# Reading a minibinder interface on an archaeal metallopeptidase-like protein

The starting design is an 85-residue minibinder with three helices, set against an archaeal protein containing a putative phage metallopeptidase domain.

Target: MGIKYYPADDVKKDAEDIVNTLKWLHVDFNNLGFLRSKGSTGRGTIARCHALGKAMQMAMGRTKGFYLIEVIHEKFDSLPKHEQMKTIIHELMHIPKTFGGGFIHHDVVCEDNVVVVYDHYTNLKQNSQTSPVPYDVKKHIEEKPKRVFVRQRRWF

Starting design: MSEAAREYEEALERIARKLVKRELSPSEEKDAFLDLFKRFMEANGGLPPSEDDDDDDDDDEARRRFARAFDDDLERRVERVRRAQ

Binder helix 2 lies across the target's strands, touching Y5, L35, H50, F66 and L68. Helix 3 runs past target R48 and H106 to M56 and A59, while helix 1 touches target M60. Every structure here is computed, and every judgment of binding comes from prediction rather than measurement.

Mutations always refer to the binder, and each mutant is built on and compared with the best design so far.

## Helices 2 and 3 against the target

The first mutant is E29S+F37Q. E29 forms a salt bridge with target R62, and F37 rests on target Y5, L35, H50 and L68. As far as predicted binding goes, the pair is very detrimental. The mutant has no reliable placement on the target. Losing either a charge pair or an aromatic contact could explain this.

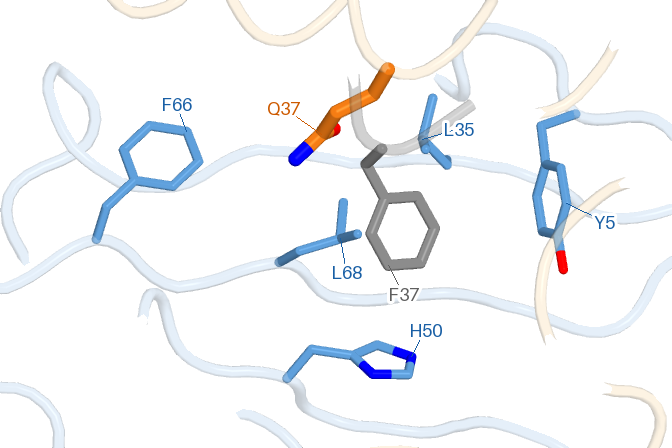
F37Q beside target Y5, L35, H50, F66 and L68, with the old side chain gray, the new one orange and target residues blue. Here and below, any dashes link polar atoms that lie close in one sampled model; the description keeps to bonds found in a majority of the models.

In D54M+E75D, loop residue D54 has no consistent partner, while E75 leans on target M56. The computation gives much weaker binding, again without a trustworthy pose. The shorter aspartate may fall short of M56, but the methionine could equally disturb the loop.

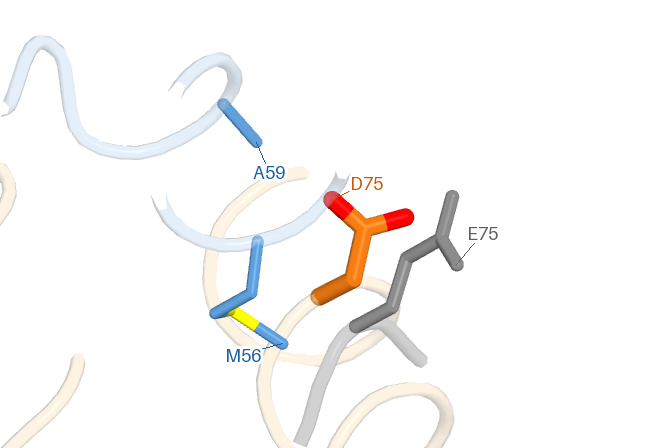
E75D with target M56 and A59.

L34F+L74F enlarges two leucines: L34 touches target G33, L35, F66 and L68, and L74 touches target M56. I'd call this neutral for predicted binding, and it is not kept. F34 moves toward target Y6 and P7 while retaining L35, and F74 stays on M56. The rings seem mostly to trade contacts.

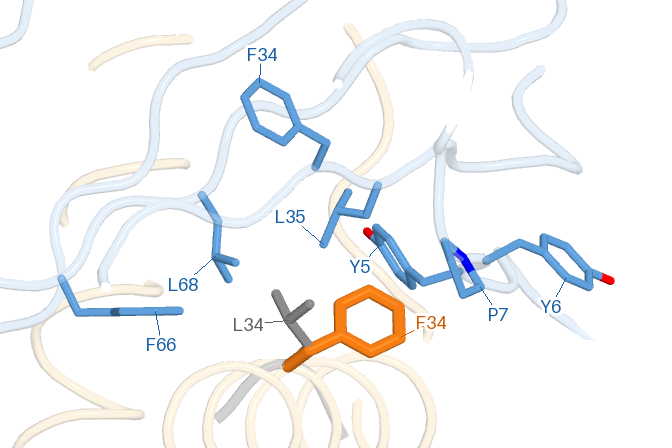
L34F among target Y5, Y6, P7, F34, L35, F66 and L68.

R39L changes a helix 2 residue with no lasting target contact. The modelled interaction gains a great deal of strength, and this becomes the best design so far. L39 has no lasting contact either. Elsewhere, F37 reaches target L52 and the L47 backbone hydrogen-bonds to target Y5 and R48, while L19 leaves target M60 and L34 leaves target F66. Those hydrogen bonds also appeared in the neutral L34F+L74F, so the contacts do not readily explain the gain.

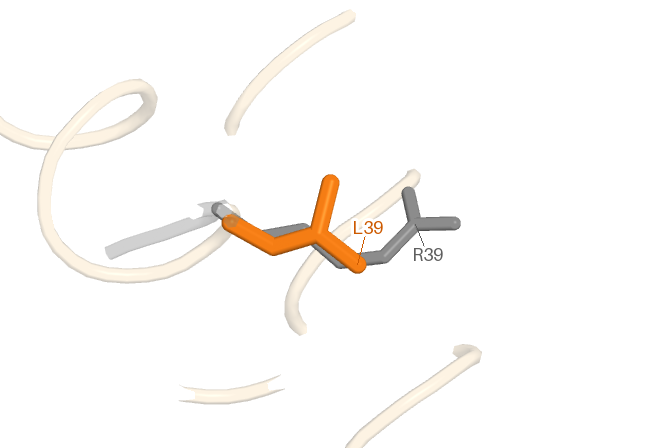
R39L, with no target residue near enough to draw.

F37D+R82S alters F37, now seated on target L35, H50, L52 and L68, and R82, which hydrogen-bonds to the backbone of target A59. The predicted verdict is strongly destabilizing for binding. No dependable pose emerges. A carboxylate among leucines is the likelier culprit, though R82S may contribute.

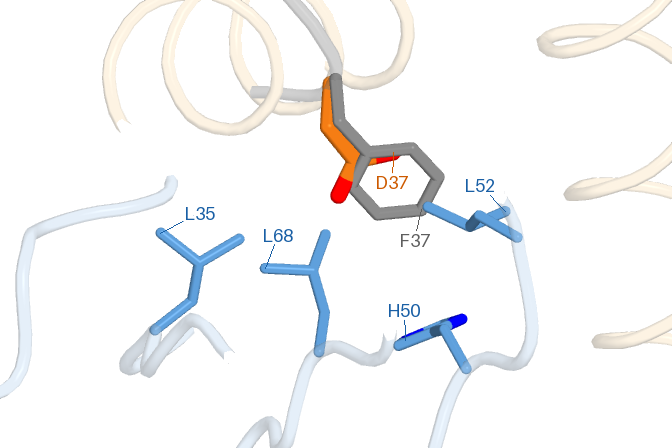
F37D laid onto the earlier design's pose, with target L35, H50, L52 and L68.

Next is K30V+D60E. K30 hydrogen-bonds to the backbone of target F29 and L32, touches target N30 and F66, and sits near the like charge of target K12. D60 hydrogen-bonds to target H106. For predicted binding, the pair is detrimental. V30 keeps only the packing, and E60 swaps its hydrogen bond for contact with target F103. The lost polar bonds may outweigh any relief from repulsion.

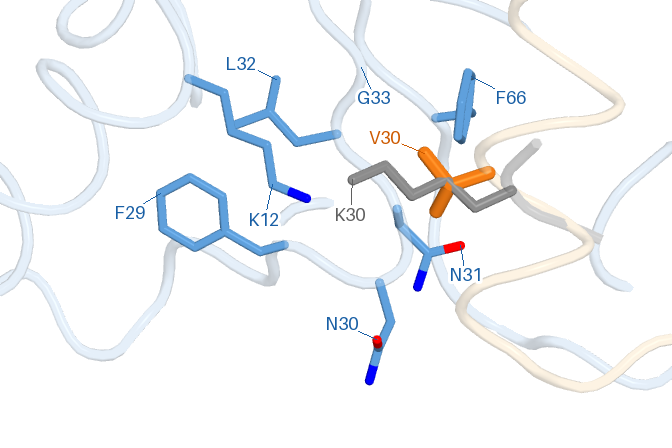
K30V with target K12, F29, N30, N31, L32, G33 and F66.

## Around the target's Y5 and L35

F33I+K38A trims two side chains. F33 contacts target L52, M56 and F66, and K38 lies on target Y5. Binding is computed to be tighter, so both mutations carry forward. I33 retains only F66, A38 just grazes target Y5, L35 and R154, and K30 loses its hydrogen bonds to the target backbone. With contacts lost, the benefit may come from relieving crowding or removing a positive charge near R154.

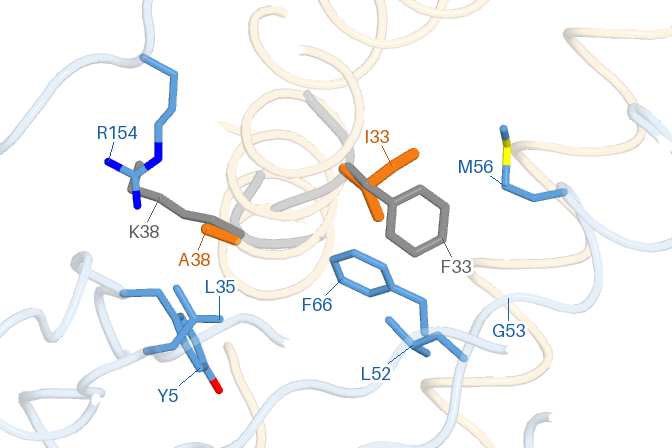
F33I+K38A with target Y5, L35, L52, G53, M56, F66 and R154.

F37G removes the ring that sits on target L35, H50, L52 and L68. I'd call it a heavy loser for predicted binding. The complex no longer has a credible pose. This single mutation isolates F37, and all three mutants replacing it fare alike, suggesting that the ring anchors the interface, although glycine may also loosen the helix.

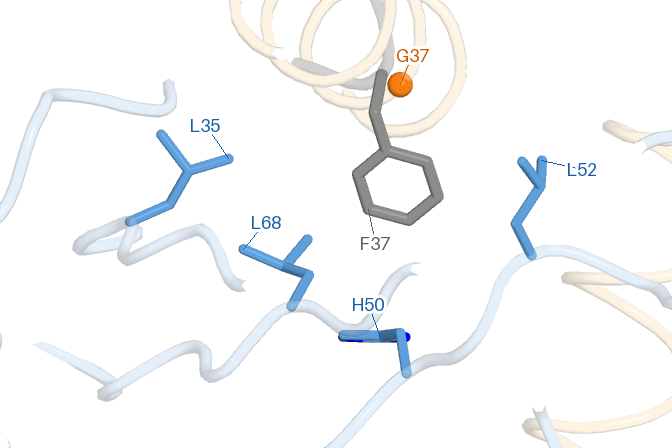
F37G with target L35, H50, L52 and L68.

A38Q+D71T changes the lightly touching A38 along with D71, which contacts target L52 and K54 and hydrogen-bonds to the backbone of target G53 and K54. The modelled interaction loses much of its strength. Q38 lies on target Y5 and L35, and T71 touches target L52 and A55 without the hydrogen bonds. The binder shifts, F37 loses target L35, and L47 loses its backbone bonds. Either the added bulk or the missing aspartate could be responsible.

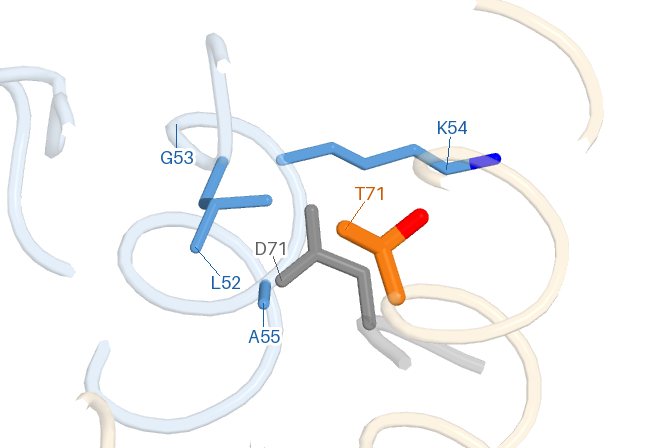
D71T with target L52, G53, K54 and A55.

A38K restores lysine where alanine skims target Y5, L35 and R154. The prediction is destabilizing for binding. K38 returns to Y5, and K30 regains a hydrogen bond to target F29, yet neither compensates. K38A therefore accounts for at least some of the earlier gain, perhaps because this spot dislikes bulk or positive charge.

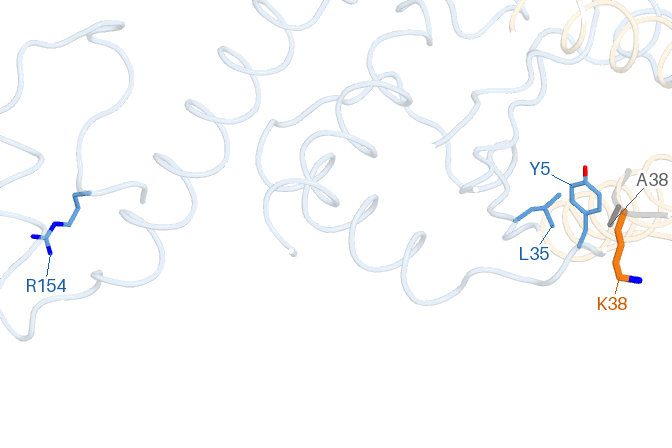
A38K with target Y5, L35 and R154.

## The target strands at F34 and H50

In E3Q+L34Y, E3 has no regular target contact, while L34 rests on target G33, L35 and L68. Where predicted binding is concerned, the pair is very detrimental. Y34 keeps those contacts and adds packing and a backbone hydrogen bond with target F34. Binder E10, I15 and A32 pick up target W155 or F156, while L74 and V78 lose target A55 and A59. Tyrosine may tilt the binder, but size alone is a poor explanation, since phenylalanine was tolerated earlier, and E3Q remains a possible cause.

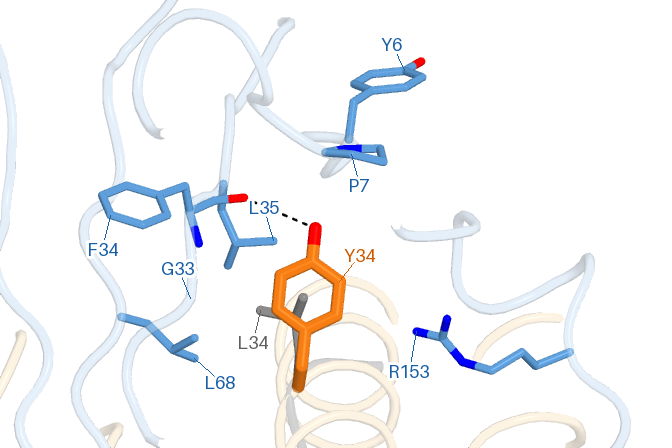
L34Y with target Y6, P7, G33, F34, L35, L68 and R153.

L34E+A67D changes the same leucine together with A67, which only brushes target A51 and L52. The computed result is tighter binding, making this the best design so far. E34 keeps leucine's contacts and hydrogen-bonds to the backbone of target F34. D67 packs against target H50 and L52 and hydrogen-bonds to H50 and the A51 backbone. Both acids plausibly satisfy polar groups along the strands, though their shares cannot be separated.

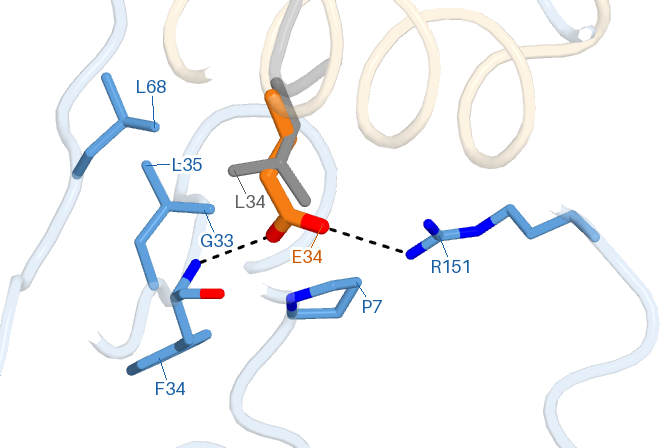
L34E with target P7, G33, F34, L35, L68 and R151.

## The binder's loops and neighboring helices

L24I alters a loop residue without a stable target partner. I'd call it a big loser for modelled binding. I24 finds no partner either, but the binder moves: E9 and L12 meet target M56, E34 leaves target L68, and L47 loses its bond to target Y5. Isoleucine's branching near the backbone may reshape the turn between helices.

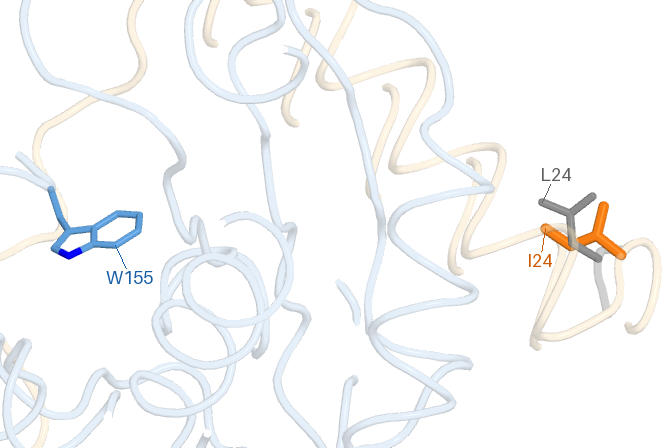
L24I with target W155.

P49S+S50T changes the other loop. P49 nestles against target S40, G42, T45 and I72, and the S50 backbone hydrogen-bonds to target G44 and T45. The predicted interaction keeps about the same strength, and the mutant is set aside. S49 adds hydrogen bonds to target S40, G44 and T45, and T50 adds bonds to target R43 and T45. These may merely offset the loss of proline's rigidity.

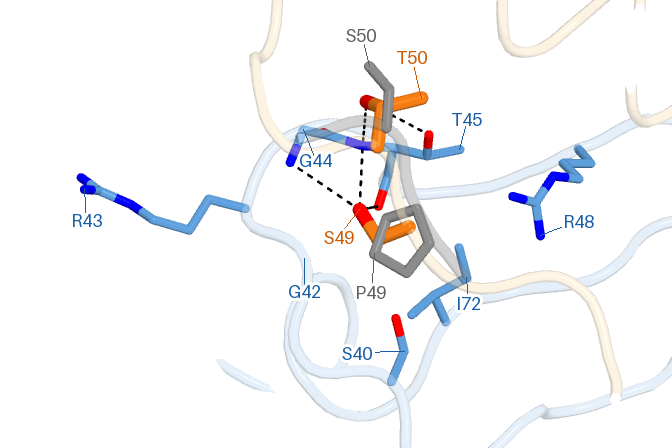
P49S+S50T with target S40, G42, R43, G44, T45, R48 and I72.

E28V+D67M replaces E28, which grazes target W155, and D67, hydrogen-bonded to target H50 and A51. The computed verdict is destabilizing for binding. V28 has no steady contact, and M67 only packs against H50. The pose shifts, E34 loses target L35 and L68, and F37 loses target L52. This fits a role for D67's hydrogen bonds, although E28V may share the blame.

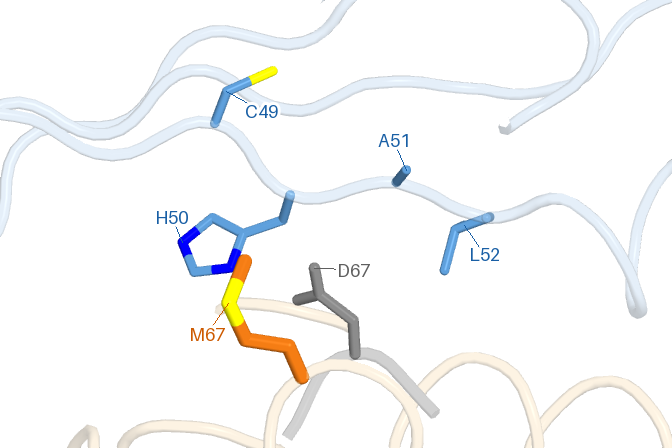
D67M with target C49, H50, A51 and L52.

## What this target wants

The best design overall carries F33I+L34E+K38A+R39L+A67D. Its interface is confidently predicted, and its computed binding is far better than the starting design's.

Final design: MSEAAREYEEALERIARKLVKRELSPSEEKDAIEDLFALFMEANGGLPPSEDDDDDDDDDEARRRFDRAFDDDLERRVERVRRAQ

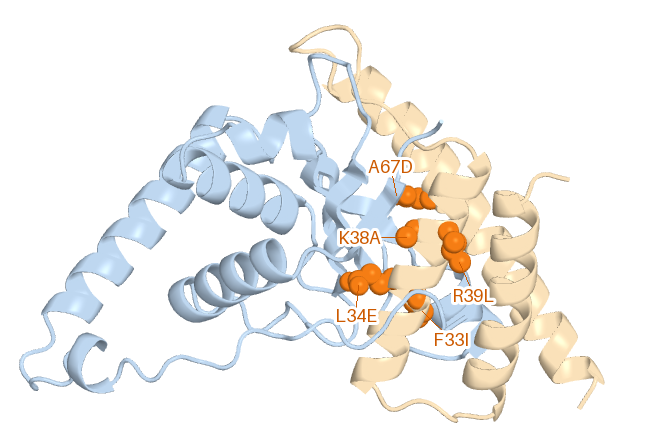
The whole final complex, target pale blue and binder pale orange, with side chains that differ from the start as orange spheres.

The predictions favor a large hydrophobic anchor at binder position 37, with phenylalanine on target L35, H50, L52 and L68. Nearby, they favor alanine over lysine at 38 and accept isoleucine at 33. On evidence from paired mutations, they favor acids that hydrogen-bond to the target: E34 to the F34 backbone, D67 to H50 and A51, and D71 to the backbone around G53 and K54.

Away from the contacts, they prefer leucine to arginine at 39 and to isoleucine at 24. Avoid stripping the ring from 37, be wary of tyrosine at 34 and methionine at 67, and do not assume that extra contacts mean tighter predicted binding.